# Mutating a nanobody against a putative viral peptidase

The target is a putative peptidase from a viral metagenome, possibly a single domain of it.

Target sequence: MSLKREEFACKGKDCCGGQVILDSIFFAMLSRARVMADVPFVINSGYRCPKHNFKEGSTSLNHVSGRAADIKAEDNYTRGRILFGLYRTGFTRVGISKEKGFIHCDTMDEMESCWLY

Starting nanobody, numbered sequentially rather than by an antibody scheme: EVQLVESGGGLVQAGGSLRLSCVASGITLSDYYNAWYRQPPGNERDWVATIALDQTAYADSVKGRFTVSRDNAKNTLYLQMNSLEPEDTATYYCWDDKAQIWGQGTLVTVSS

Co-folded model of the target and the binder:
Amino acid sequence: MSLKREEFACKGKDCCGGQVILDSIFFAMLSRARVMADVPFVINSGYRCPKHNFKEGSTSLNHVSGRAADIKAEDNYTRGRILFGLYRTGFTRVGISKEKGFIHCDTMDEMESCWLY
Amino acid sequence: EVQLVESGGGLVQAGGSLRLSCVASGITLSDYYNAWYRQPPGNERDWVATIALDQTAYADSVKGRFTVSRDNAKNTLYLQMNSLEPEDTATYYCWDDKAQIWGQGTLVTVSS
């Protein structure tokens, strides 16, 4: 099932009304990653407007820039398939939260990294 | 050396319009992410509008009234503010994501 732009809309309340900024290169890469992974990508967080991002306590601009997503990953198999898809399509920036059950990826112009939350 | 300078603020009657400008020097405005924020008197700085490549987003309070745009040839970010309300009174700041810098601000006062 292909990813849709609407799945990346800001999920904050009383901020921007569910608007979305989504980089077309990031979206194309993530869509390819989903095909390679061959598992559903549930987008827990895509674009965050600055108001919502601030209320979440984040100082990072990854999601504000429309070049990042947090993908639900609550079991070992799903986590492994998502990571495979991400790396095969060229993602070099990946964050893993075992505790909160998600994988973060972004195409920010920053150092390659895989980090744990 | 790196500066963002806002201009175009002033006193305007409710229902009026203003166009703010933010000129960058010492840096090329990001070709990706720039934003306008505002700080009402006695309050925190609050997000107004973003322009990222060819996409824009607006805070609910200004949607339909404000338009952000960018002229790369002039290295300038704009905010067109229409149908101004007294609640729009604030110091307006521009932001550049790449340099992570603010301008000095321009005051907009909307009288009823």

The structures and binding outcomes discussed here are all computational predictions, not measurements.

Candidate 1. Y58T with D97N yields a binder predicted to grip the target far less firmly than the starting design, our current lead. The nanobody's Y58, in CDR2, hydrogen-bonds through its backbone to target Q19, while D97 in CDR3 only grazes target L61. The mutant has no reliable docked position. Threonine could make the same backbone bond, so these contacts don't explain the loss.

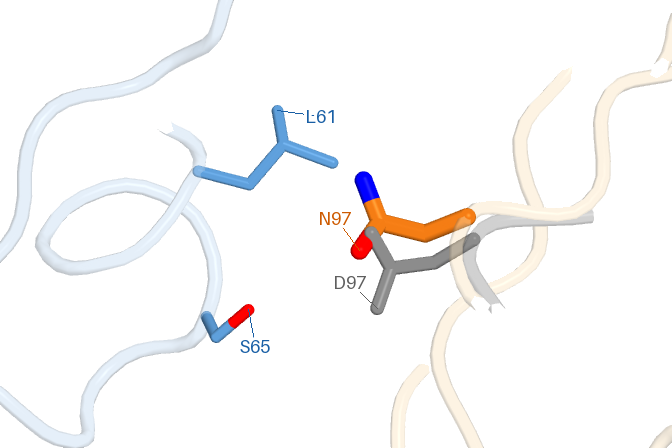
D97N near target L61 and S65, overlaid on the earlier pose, with the old side chain gray, the new one orange and target residues blue. Dashes in these pictures mark polar contacts in a single prediction; the description keeps to bonds found in a majority of the models.

Candidate 2. With Y33F and Q55H, predicted binding is greatly diminished, and the complex becomes uncertain. In the current lead, Y33 of CDR1 rests on target V64. Q55 of CDR2 hydrogen-bonds to target R5 and the L22 backbone while packing against I21 and L22. A rigid histidine may be unable to reproduce that arrangement, though either mutation could be responsible.

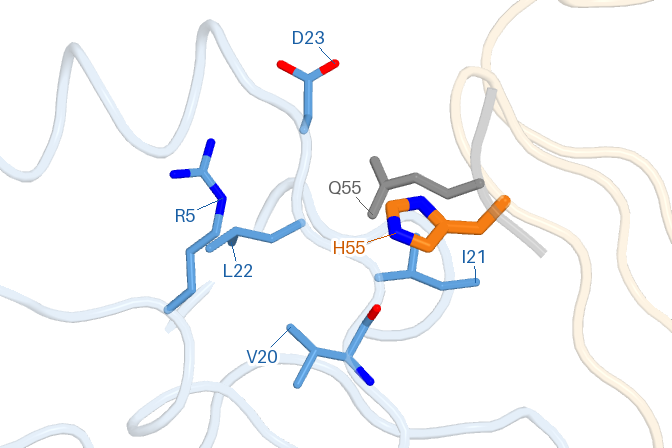
Q55H beside target R5 and the stretch from V20 to D23.

Candidate 3. For Y32Q and Q55E, the computed binding outlook is strongly negative, with no convincing placement on the target. The CDR1 mutation removes a ring that lies against target R67. Glutamate at 55 might seem a good partner for target R5, but it lacks glutamine's amide NH2, the likely donor to the L22 backbone.

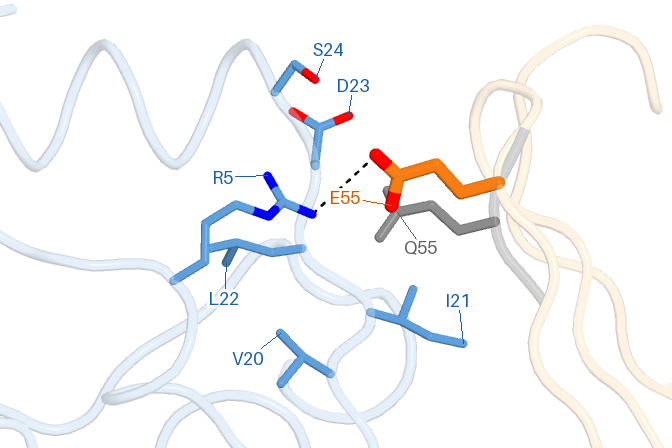
Q55E with target R5 and residues V20 to S24.

Candidate 4. Y33K plus Y58R gives a nanobody expected to hold the target much more weakly than the current lead, and its docking is unresolved. Both mutations trade an aromatic ring for a flexible, positively charged chain. Lysine probably suits the hydrophobic target V64 poorly; the backbone bond from 58 to target Q19 says little about arginine.

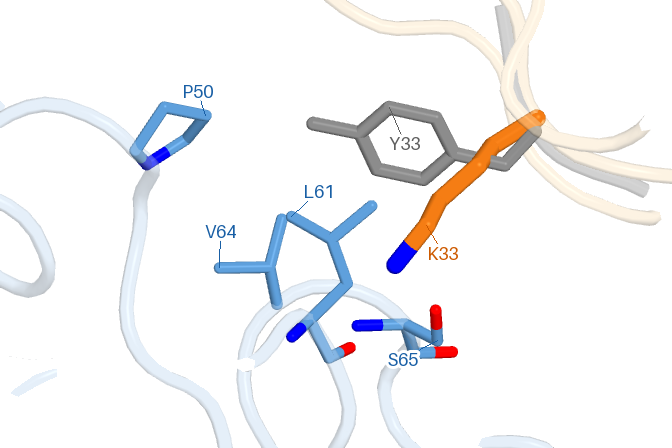
Y33K overlaid on the earlier pose, near target P50, L61, V64 and S65.

Candidate 5. In the T50W, D97L mutant, modelled binding drops sharply and no dependable complex emerges. The small T50 of CDR2 packs against target I21, and tryptophan may simply be too large there. Leucine at 97 looks a reasonable neighbor for target L61, but its effect can't be separated out.

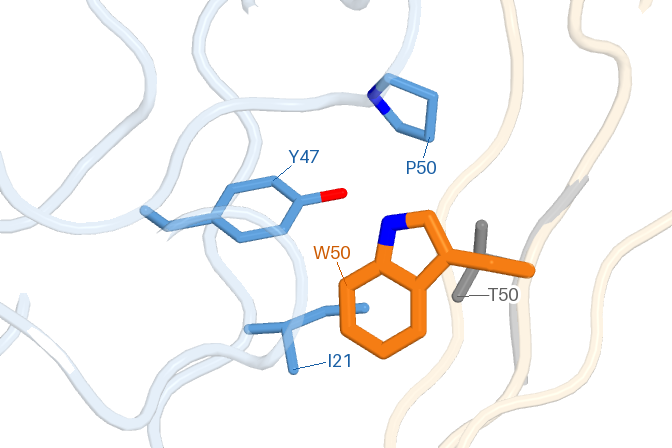
T50W overlaid on the earlier pose, with target I21, Y47 and P50.

Candidate 6. The predicted outlook for T50N with Y58S is very poor, again without a settled binding mode. Asparagine gives up the threonine methyl group that presumably suits target I21. Serine keeps the backbone that bonds to target Q19, but position 58 once more loses its ring, which may matter in itself.

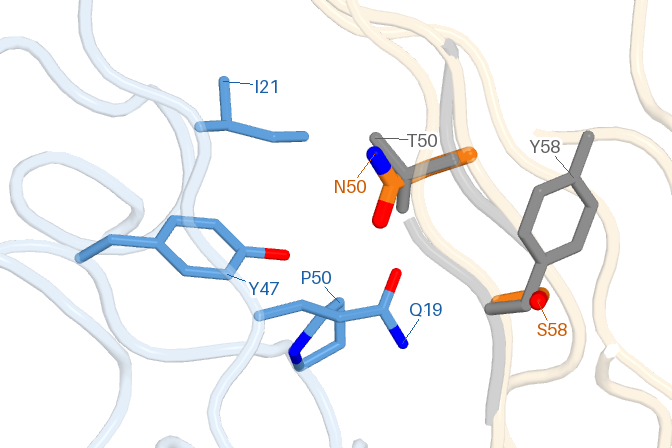
T50N and Y58S overlaid on the earlier pose, near target Q19, I21, Y47 and P50.

Candidate 7. T50N with A57S yields a binder predicted to grip far less firmly than the current lead, with no trustworthy pose. A57 in CDR2 nestles against target Q19, I21 and Y47, so both mutations add polarity around I21. Having appeared with different partners, T50N is now suspect, though never tested alone.

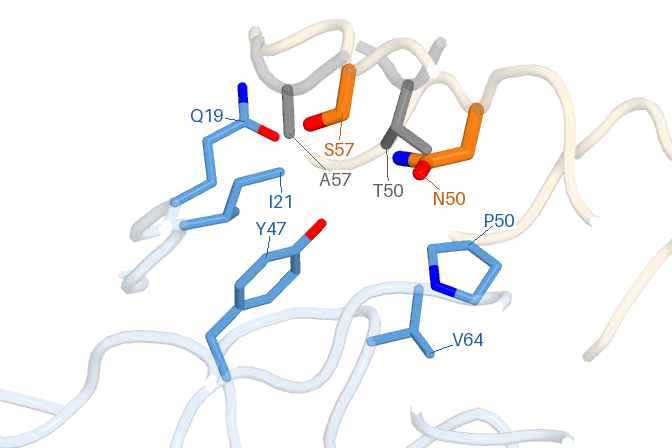
A57S and T50N among target Q19, I21, Y47, P50 and V64.

Candidate 8. With T50M and Q55A, computed binding falls steeply, and the nanobody cannot be placed with confidence. Methionine could in principle pack on target I21, as threonine does. Alanine, however, cannot make glutamine's hydrogen bonds to target R5 and L22, which seems the likelier cost.

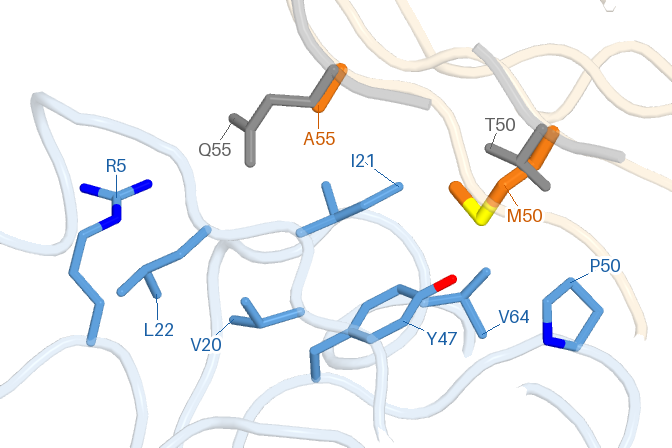
T50M and Q55A with target R5, V20, I21, L22, Y47, P50 and V64.

Candidate 9. For A52G and Y58I, the modelled outlook is strongly unfavorable and the docking indeterminate. Glycine removes the methyl group that A52 sets against target I21, and may loosen CDR2. Isoleucine keeps position 58, beside target Q19, hydrophobic, but replaces a flat ring with a branched chain.

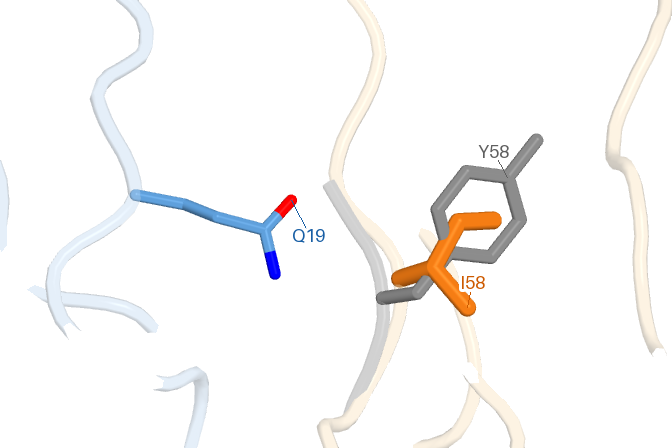
Y58I overlaid on the earlier pose, beside target Q19.

Candidate 10. Y33F with T50H yields a binder predicted to grip more firmly, and it becomes the current lead. F33 packs on target P50 and L61 as well as V64, a helical, hydrophobic patch that plausibly suits a ring without a hydroxyl. H50 keeps the contact with target I21, adds Y47 and P50, and hydrogen-bonds to Y47. Elsewhere, nanobody Y32 gains target M108 and L53 gains D23. The mutations share the credit, but Y33F is evidently tolerable, which points toward Q55H as the trouble in candidate 2.

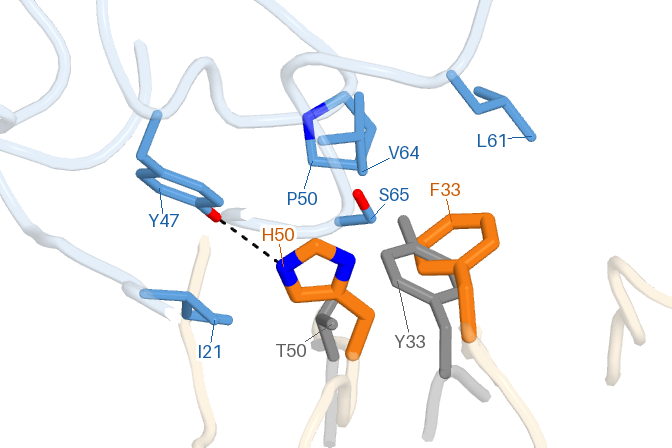
T50H and Y33F against target I21, Y47, P50, L61, V64 and S65.

Candidate 11. With F33L and A57S, predicted binding is diminished relative to the new lead. Leucine retains target V64 but loses P50 and L61. Serine hydrogen-bonds to target Q19 and Y47 and still packs on I21 and Y47. Either those bonds fail to repay the lost ring contacts, or burying a hydroxyl carries its own cost.

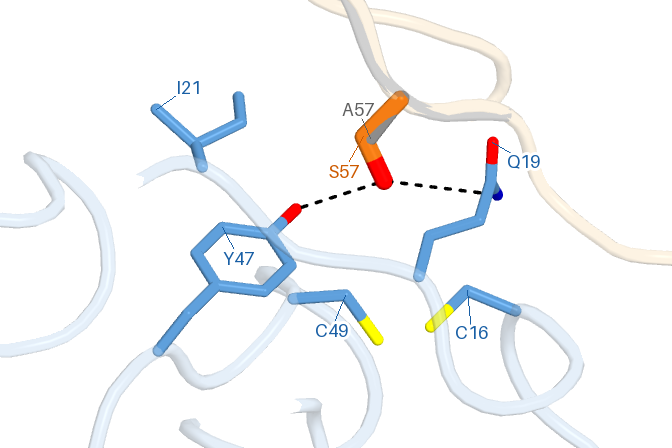
A57S surrounded by target C16, Q19, I21, Y47 and C49.

Candidate 12. For Y58F and D97F, the computed outlook is neutral, and the current lead stays. F58 preserves the backbone bond to target Q19, suggesting that the tyrosine hydroxyl is dispensable. F97 packs on target L61, as D97 does in this lead, and also reaches M108, without an evident net benefit.

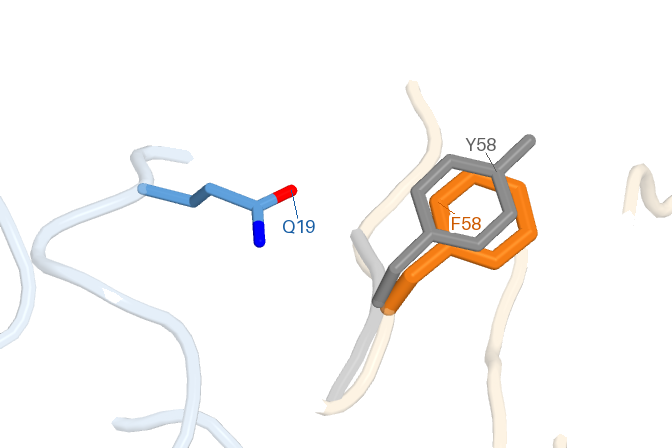
Y58F next to target Q19.

Candidate 13. A52L with T56K gives a binder expected to hold much less firmly than the current lead. L52 keeps target I21 and adds S65, while lysine at 56 in CDR2, like threonine, only brushes Q19 and I21. Meanwhile, nanobody Y32 loses target M108, F33 loses P50 and A57 loses Y47. The larger leucine may be wedging the surfaces apart.

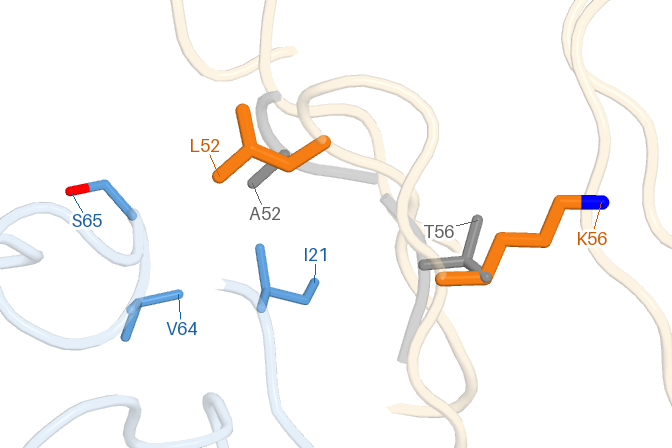
A52L and T56K near target I21, V64 and S65.

Candidate 14. In the Y32D, Q55E mutant, modelled binding is greatly reduced, and no credible complex forms. The lead's Y32 packs on target R67 and M108 and hydrogen-bonds to the D109 backbone, while Q55 still bonds to R5 and L22. Offering acidic partners to the target's arginines apparently doesn't compensate for disturbing these contacts.

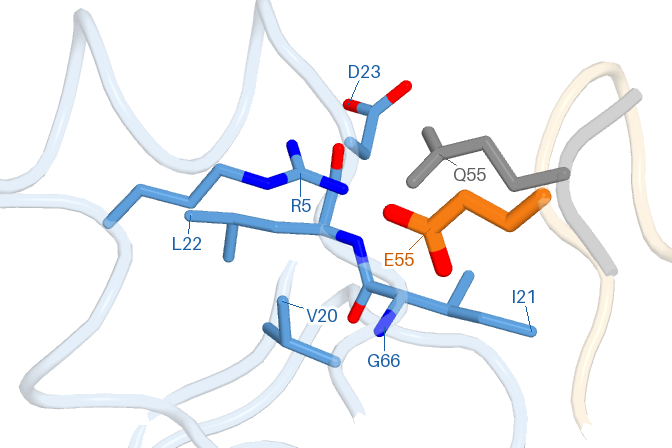
Q55E overlaid on the earlier pose, with target R5, V20 to D23, and G66.

Candidate 15. The predicted outlook for Y32L with L53Q is positive, and this becomes the current lead. L32 keeps target R67 but gives up M108 and the D109 bond. Q53 in CDR2 still packs on target D23 and adds hydrogen bonds to R67 and the S65 backbone. An amide plausibly suits this polar patch better than leucine, although neither mutation is isolated.

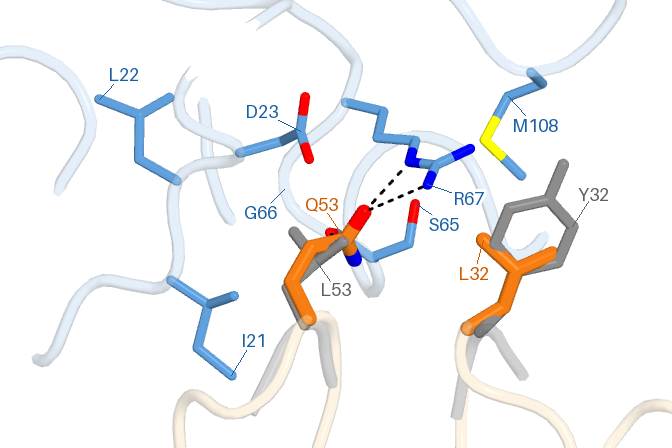
L53Q and Y32L with target I21 to D23, S65 to R67, and M108.

Candidate 16. F33I plus A57F yields a binder predicted to grip far more weakly than the current lead, with no secure pose. Isoleucine probably cannot span target P50, L61 and V64 as the ring does. Phenylalanine at 57 must fit where only a methyl group sat against target Q19, I21 and Y47, so crowding is also likely.

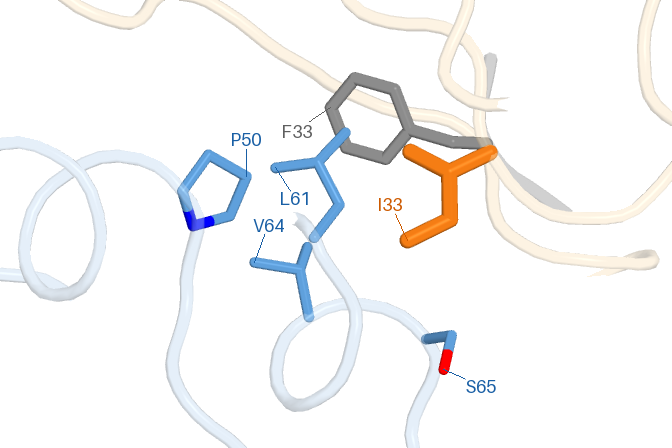
F33I facing target P50, L61, V64 and S65.

Candidate 17. With Y58W and D97G, computed binding is enhanced, giving a new current lead. W58 keeps the backbone bond to target Q19 and now packs against that residue too, presumably thanks to its broader ring. G97 barely reaches target L61, but nanobody L32 picks up that contact. Removing the aspartate may help CDR3 settle, so tryptophan can't take sole credit.

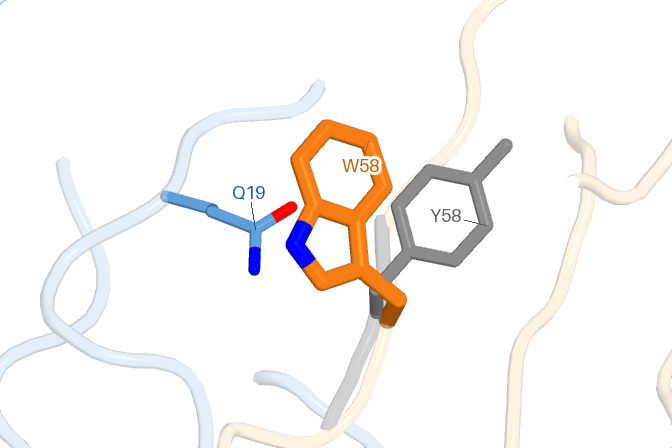
Y58W alongside target Q19.

Candidate 18. For F33V and H50Y, the modelled outlook is negative. V33 touches target L61 and S65 but loses P50 and V64. Y50 keeps histidine's packing on target Y47 and P50 and its bond to Y47, adds I21 and V64, and bonds to the V64 backbone. Yet nanobody L32 loses target R67, A52 loses S65 and A57 loses Q19, suggesting that the local gains come with a poorer overall fit.

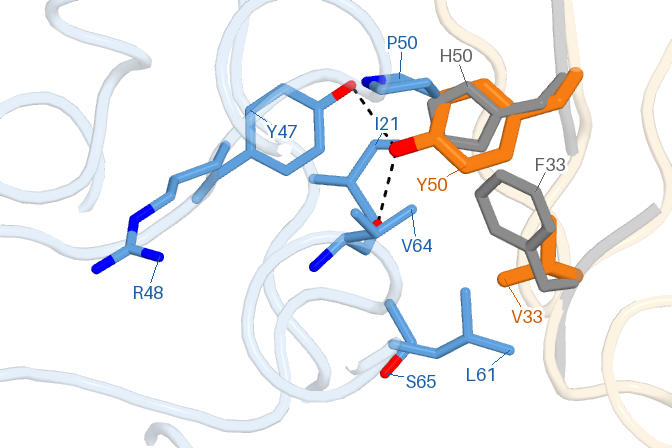
H50Y and F33V among target I21, Y47, R48, P50, L61, V64 and S65.

Candidate 19. Q53N with A57H yields a binder predicted to grip much less firmly, and its position is uncertain. In the current lead, Q53 packs on target D23, though its earlier hydrogen bonds are no longer seen; asparagine shortens that reach. Histidine puts a ring where A57 fits against target Q19 and I21, probably crowding the site.

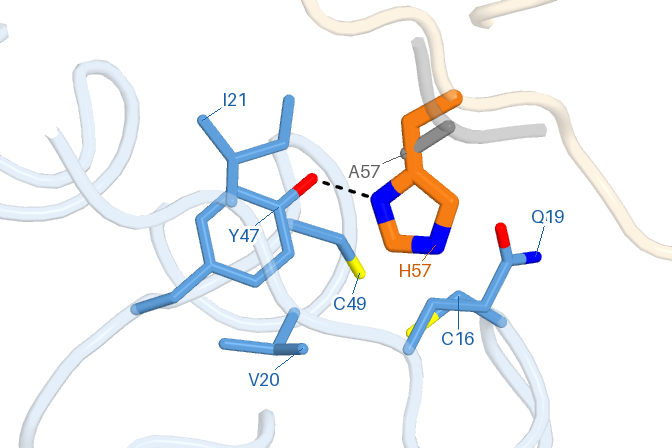
A57H with target C16, Q19 to I21, Y47 and C49.

The best design overall is candidate 17, carrying Y32L, Y33F, T50H, L53Q, Y58W and D97G. It has a confidently modelled interface and is predicted to bind far better than the start.

Final sequence: EVQLVESGGGLVQAGGSLRLSCVASGITLSDLFNAWYRQPPGNERDWVAHIAQDQTAWADSVKGRFTVSRDNAKNTLYLQMNSLEPEDTATYYCWDGKAQIWGQGTLVTVSS

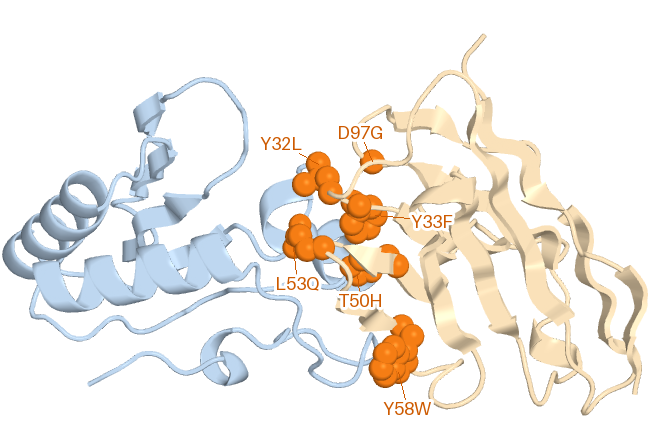
The final complex, with the target pale blue, the nanobody pale orange and the mutated side chains as orange spheres.

What the predictions favor against this target is a closely fitted CDR2, supported by hydrophobic CDR1 residues. In CDR2, that means histidine at 50 to pack on and hydrogen-bond to target Y47, and glutamine at 55 to bridge target R5 and the L22 backbone. It also means alanines at 52 and 57 against target I21, glutamine at 53 by target D23, and an aromatic residue at 58 beside target Q19, with tryptophan in the best design. In CDR1, phenylalanine at 33 covers target P50, L61 and V64, and leucine at 32 meets L61, S65, R67 and M108.

The framework contributes too, although these positions were never varied. Nanobody W47 packs on target C16, C49 and P50, D60 hydrogen-bonds to the backbone at C15 and G17, and D46 forms a salt bridge with K51. In CDR3, W95 rests on target L61, while 97 appears to need no side chain.

The predictions discourage replacing Q55, enlarging A52 or A57, losing the ring at 33 or 58, and assuming that extra contacts mean better binding. Since every candidate changes two residues, these preferences are inferences from paired mutations.